# A helical minibinder against a clostridial Se/S carrier protein-like domain

The target is a putative Se/S carrier protein-like domain-containing protein from Clostridia, and the sequence used here may be just one domain of it.

Target sequence: MEKEFYVIAFESTHYAIMIEKKLKEKYNIQTIPTPREITASCGLSIKFEGEILEDIKNELIYQKSDMNLLNIYRIIRVGNKKEAEKINWR

The binder is an 83-residue minibinder, starting from: HSAIASKAELRRKLYRILAEVDELARRNPDEEAQFWAQAVRDLANDLYRAVEKADSDSEVKEIKELLEYLERFAKSFAEWASQ

The site spans a target helix (T13, H14, I17, E20, K21, K24), strand residues T31, I32, P33 and L44, and loop residues T34, R36 and G43. The structures and the effects of all replacements come from computation, and none is an experimental measurement.

Each variant is made from the best design so far, the incumbent, and compared with it. Replacements are always in the binder. The first incumbent is the starting design, which the modelling cannot place on the target with confidence.

## The target's loop and K21

F35Y changes a phenylalanine in binder helix 2, whose contacts are unknown because the starting placement is uncertain. The replacement is predicted to stabilize the complex greatly and is carried forward. Y35 lies against the target's P33 and R36 and forms a hydrogen bond to the backbone of T34. Tyrosine offers both a ring and a hydroxyl, and that polar attachment may help settle the binder into one orientation at this stage.

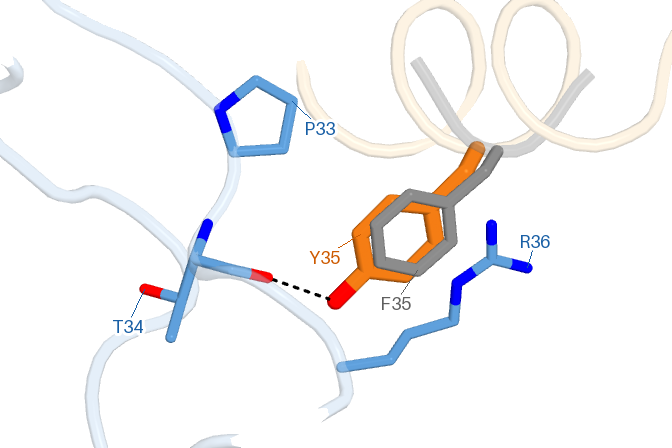
F35Y beside the target's P33, T34 and R36, with the old side chain in gray, the new one in orange and target residues in blue. Here and below, any dashes link polar atoms that lie close in one sampled model; only those that persist from model to model count as bonds in the text.

E65D shortens a helix 3 side chain that forms a salt bridge with the target's K21. The modelled complex is stabilized, and this variant becomes the incumbent. D65 only grazes K21, while binder S76 gains a hydrogen bond to the backbone of target T31. Giving up a salt bridge is no obvious benefit, so the gain may come from a small adjustment in how helix 3 sits.

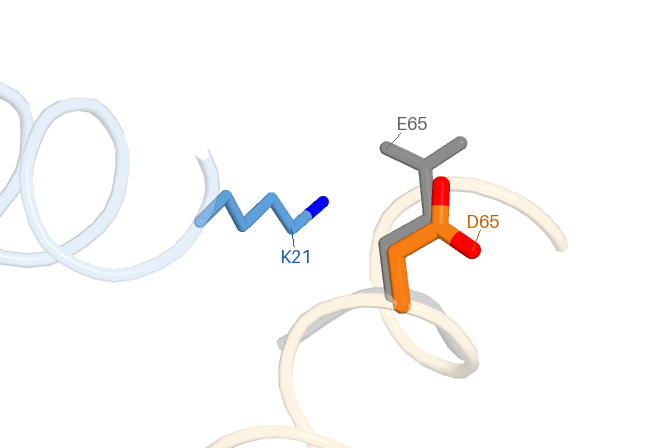
E65D with the target's K21.

## Helix 3 across the target's helix and strands

F73H puts histidine in place of a helix 3 phenylalanine that rests on the target's T31, I32, P33 and L44. A large destabilization is predicted, and F73 stays. The binder no longer has a reliable placement. Histidine is aromatic but smaller and more polar, which probably suits this largely nonpolar patch poorly.

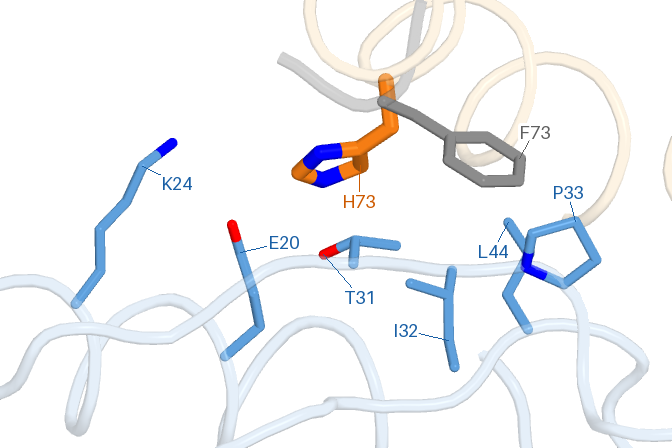
F73H with the target's E20, K24, T31, I32, P33 and L44.

Y69T replaces a helix 3 tyrosine that contacts the target's I17, E20 and L44. This is predicted to stabilize the complex substantially, and T69 joins the incumbent. Threonine gives up L44 but still touches I17 and E20, and it adds a hydrogen bond to E20. Elsewhere, the target's K21 gains a hydrogen bond involving backbone with binder D65 and a salt bridge with binder E68, and binder S76 makes a new hydrogen bond to target T31. S76 loses touch with target Q30, and binder R72 sheds a close like-charge approach to target K24. The smaller side chain plausibly lets the whole helix seat better.

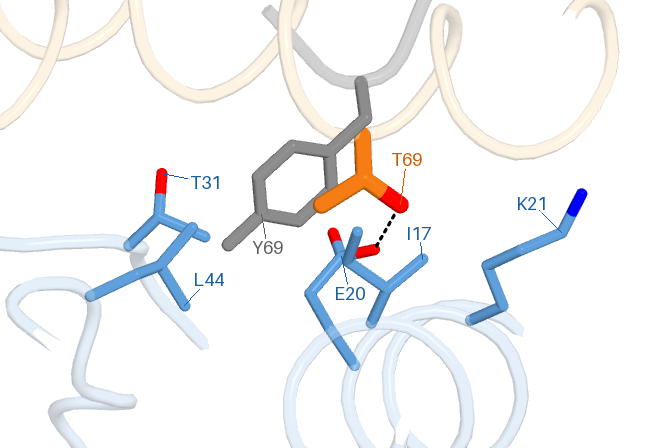
Y69T among the target's I17, E20, K21, T31 and L44.

K75E reverses the charge of a helix 3 residue with no lasting target contact. Predicted stability is essentially unchanged, so the incumbent keeps K75. Glutamate finds no steady partner either, which likely explains why the charge matters little here.

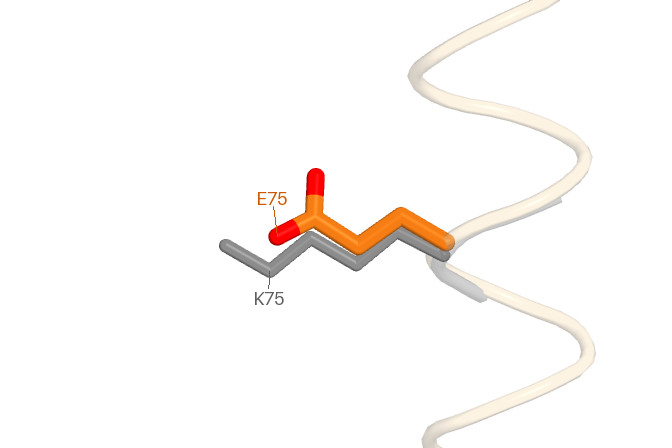
K75E, with no target residue near enough to be drawn.

F73Y adds a hydroxyl to the ring that covers the target's T31, I32, P33 and L44. The prediction is a strongly destabilized complex, and the variant is dropped. Its binding arrangement cannot be modelled with confidence. The patch may lack room for the hydroxyl, or a partner to repay the cost of burying it. The same chemical change thus has opposite effects at binder positions 35 and 73.

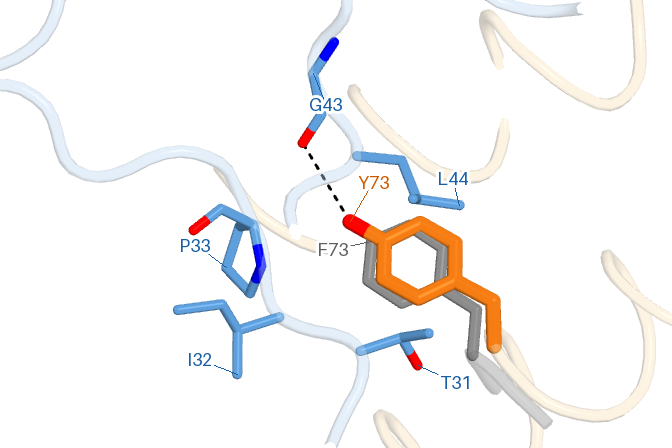
F73Y with the target's T31, I32, P33, G43 and L44.

## Charged residues and the nonpolar patch

E31D shortens a helix 2 glutamate that only brushes the target's R36. It is predicted neither to stabilize nor to destabilize the complex appreciably, and E31 remains. Aspartate keeps the same charge and the same marginal contact, so the target probably sees little difference.

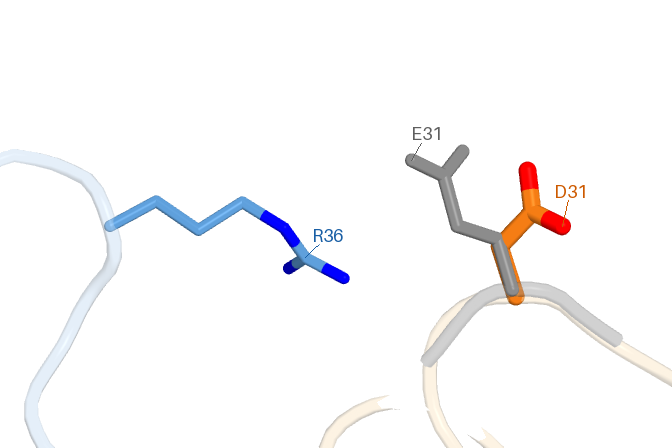
E31D near the target's R36.

F73A removes the ring that lies over the target's T31, I32, P33 and L44. The complex is predicted to be greatly destabilized, and the incumbent stands. Of those residues, alanine reaches only T31. Binder Y35 loses target P33, and the bonds from binder D65 and E68 to target K21 disappear. New contacts form from binder E32 (a salt bridge), L43 and L66 to target K82, L44 and T13 respectively, but evidently do not compensate. The ring appears to hold the wider interface in register as well as filling its own patch.

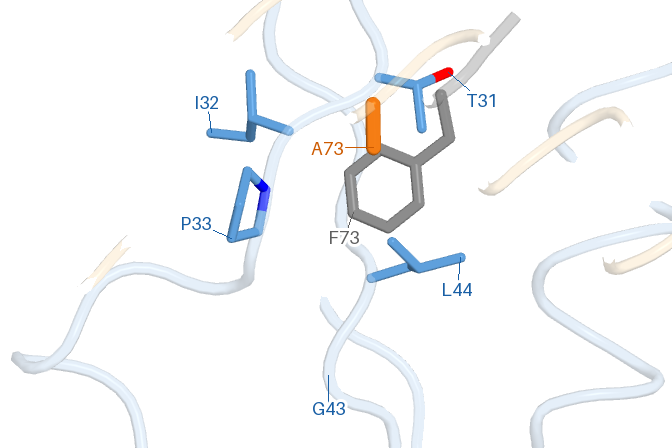
F73A with the target's T31, I32, P33, G43 and L44.

R72Y replaces a helix 3 arginine that forms a salt bridge with the target's E20 and leans on K24. The replacement destabilizes the computed complex and is not kept. Tyrosine contacts target T31 instead, which seems an inadequate trade for the charge pairing with E20.

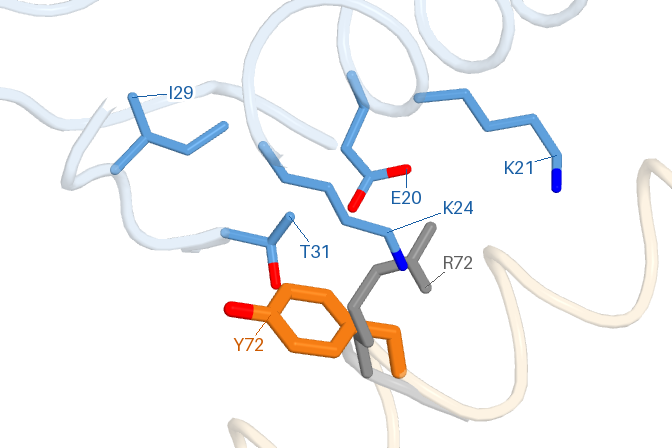
R72Y with the target's E20, K21, K24, I29 and T31.

E32K reverses the charge of a helix 2 glutamate that is salt-bridged to the target's R36. Here the model predicts a large destabilization, so E32 is retained. K32 makes no persistent target contact, and a new salt bridge between binder D65 and target K21 does not make up the loss. A positive side chain cannot pair with R36 and is probably repelled by it.

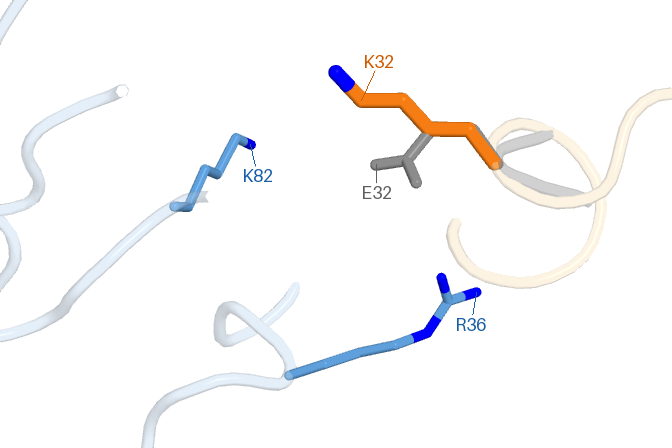
E32K with the target's R36 and K82.

## The surface around P33

E32D+Y35S+F73Q alters the binder's salt bridge to target R36, the tyrosine at target P33, T34 and R36, and the phenylalanine over target T31, I32, P33 and L44. Together they are predicted to destabilize the complex severely, and none is adopted. The binder shifts on the target. D32 has no steady partner, S35 touches only R36, and Q73 forms a hydrogen bond to the backbone of T31. Binder W36 loses target I32, and binder D65 and E68 lose their bonds to target K21, although binder L43 and E62 pick up target L44 and K21 respectively. Reduced nonpolar coverage around P33 is a plausible cause, but the replacements cannot be judged separately here.

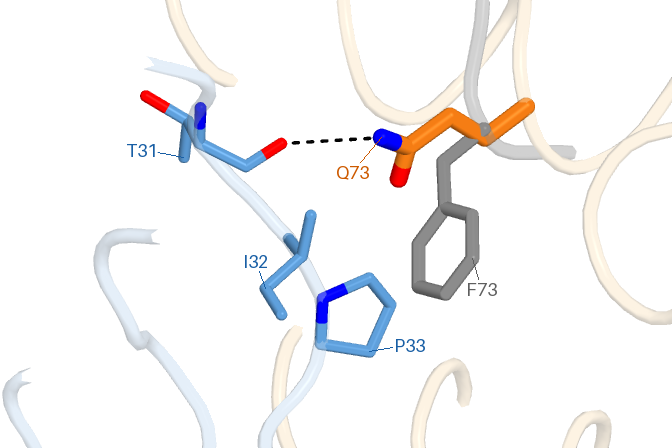
F73Q with the target's T31, I32 and P33, the old binder superimposed on the new pose.

E31Q+Y35R+F73E changes the glutamate that skims the target's R36, the tyrosine beside target P33, T34 and R36, and the phenylalanine on the strand patch. The predicted destabilization is large, and the incumbent is unchanged. No dependable placement emerges, so contacts cannot explain the result. On chemical grounds, a positive charge near R36 and a negative charge on a nonpolar patch could both contribute.

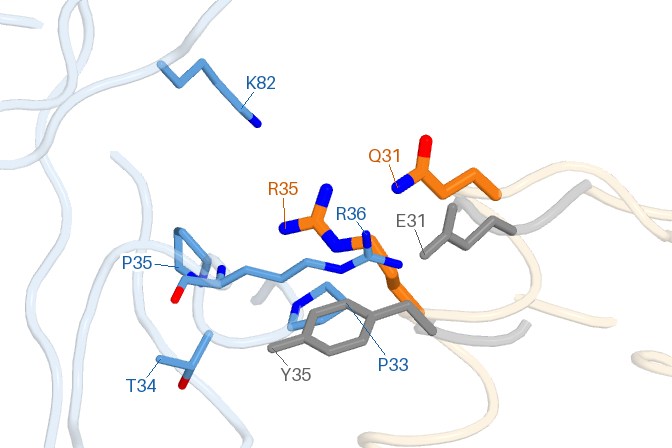
Y35R and E31Q with the target's P33, T34, P35, R36 and K82.

F73Q alone exchanges the ring on the target's T31, I32, P33 and L44 for a flexible amide. It is predicted to destabilize the complex strongly and is set aside. The binder's position becomes uncertain, presumably because glutamine cannot supply a broad nonpolar face. This replacement is therefore enough to cause a large loss without E32D or Y35S, though that does not show those two to be harmless.

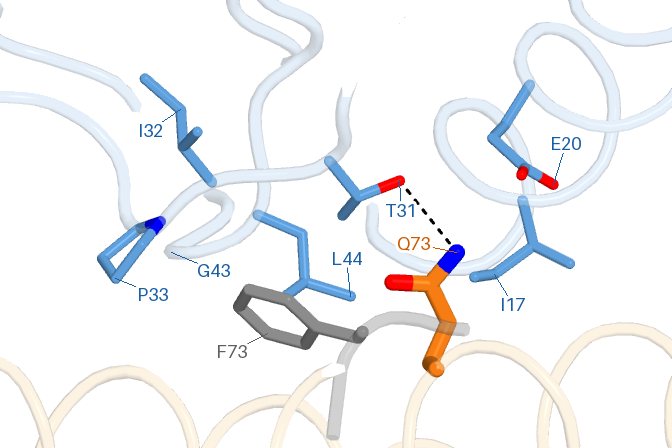
F73Q with the target's I17, E20, T31, I32, P33, G43 and L44.

## The target's helical face and the strand beside it

D65L+T69A+R72E changes binder residues that engage the target helix: D65 through its hydrogen bond with K21, T69 through contact with I17 and a hydrogen bond to E20, and R72 through its E20 salt bridge and K24 contact. The modelled complex is greatly destabilized, and the variant is discarded. L65 hardly reaches K21, and A69 keeps only I17. E72 forms a salt bridge with K24 but sits close to the like charge of E20, while binder E62 gains contact with target H14. Trading E20's polar partners for a repulsion is a likely cost, though no single replacement is isolated.

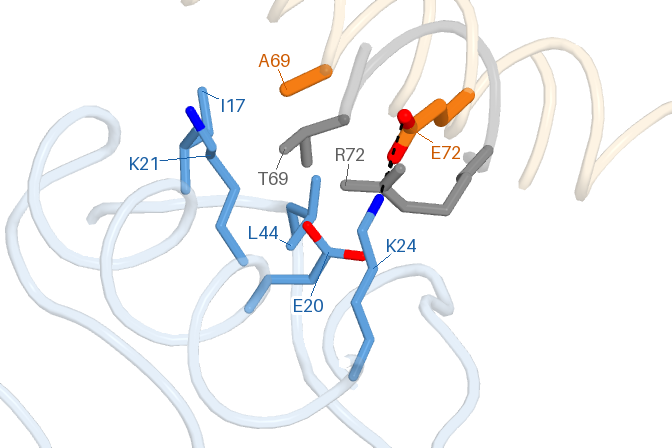
R72E and T69A with the target's I17, E20, K21, K24 and L44.

E31R+W36I+F73P replaces the binder glutamate at the edge of target R36, the binder tryptophan lying on target I32 and P33, and the phenylalanine over the strand patch. Computation points to a large destabilization, so the incumbent holds. The binder adopts a different pose, in which none of the new side chains keeps a steady target contact. The loss of aromatic surface may be responsible, and proline could also distort helix 3.

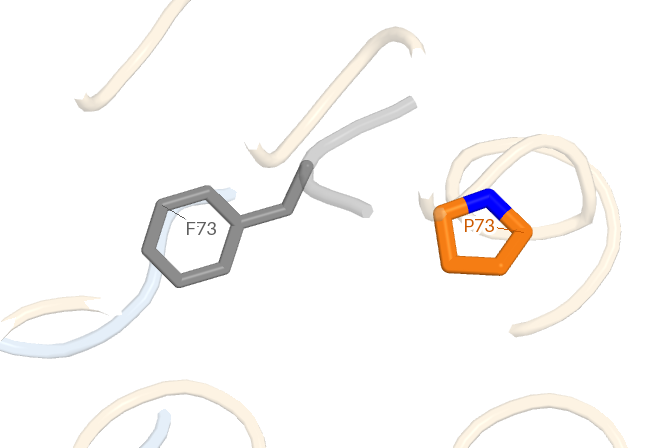
F73P, with the old binder overlaid on the new pose and no target residue close enough to draw.

Y35L+D46F+L66M changes the tyrosine at the target's P33, T34 and R36, a helix 2 aspartate that scarcely meets target T13, and a helix 3 leucine resting on target I17. The set is predicted to stabilize the complex and becomes the incumbent. L35 keeps P33 and R36 without the hydrogen bond to T34, so that bond is dispensable in this context. F46 spreads over T13, H14 and I17, M66 stays on I17, and binder L43 now reaches I17 too. Better burial of the target helix is a reasonable explanation, but the credit belongs to the set as a whole.

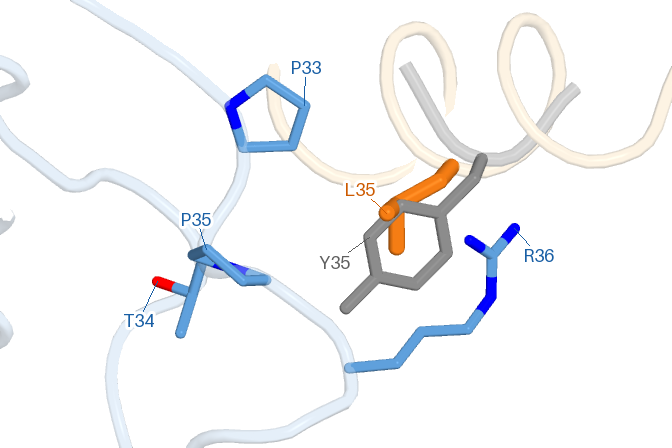
Y35L with the target's P33, T34, P35 and R36.

F46Y adds a hydroxyl to the binder ring covering the target's T13, H14 and I17. The predicted stability of the complex stays about the same, and F46 is kept. Y46 contacts the same residues, suggesting that the ring does the work and the hydroxyl is merely accommodated.

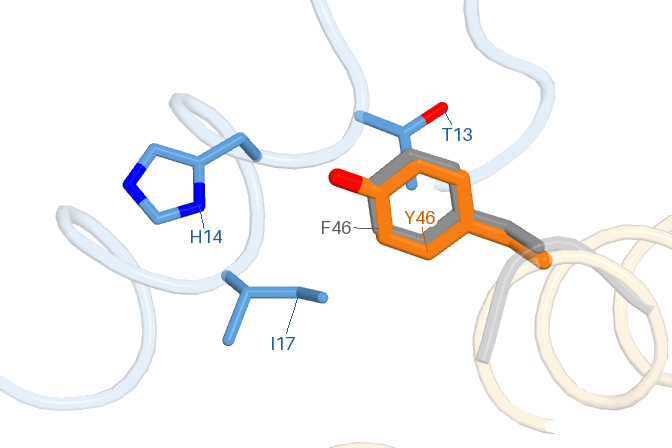
F46Y with the target's T13, H14 and I17.

## The complete interface

The best design overall carries Y35L+D46F+E65D+L66M+Y69T relative to the start. These replacements are predicted to stabilize the complex greatly, and the interface is modelled with confidence.

Final sequence: HSAIASKAELRRKLYRILAEVDELARRNPDEEAQLWAQAVRDLANFLYRAVEKADSDSEVKEIKDMLETLERFAKSFAEWASQ

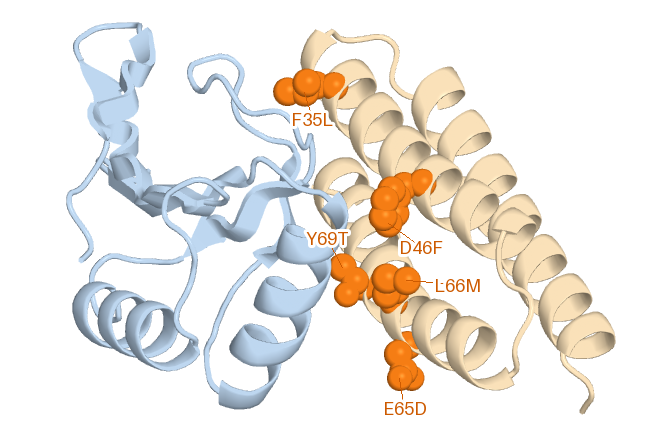
The whole final complex, with the target in pale blue, the binder in pale orange and side chains that differ from the start as orange spheres.

The predictions favor phenylalanine at binder position 73, over the target's T31, I32, P33 and L44. Histidine, tyrosine, alanine and glutamine each carry a large predicted cost there. Binder L35, W36 and A39 complete the cover of P33, and both tyrosine and leucine appear in favored designs at position 35.

On the target helix, the models favor nonpolar cover of I17 by binder L43, F46 and M66, with phenylalanine or tyrosine at 46 also reaching T13 and H14. They prefer small, hydrogen-bonding threonine to tyrosine at binder position 69, and aspartate to glutamate at 65.

Around these patches, the favored binder matches the target's charges: E32 pairs with target R36, E68 with target K21, and R72 with target E20. Binder S76 adds a hydrogen bond to target T31, while positions 31 and 75 tolerate the single replacements tried. The predictions argue against a positive charge at binder position 32, against removing the partners of target E20, and above all against a smaller or more polar side chain at position 73.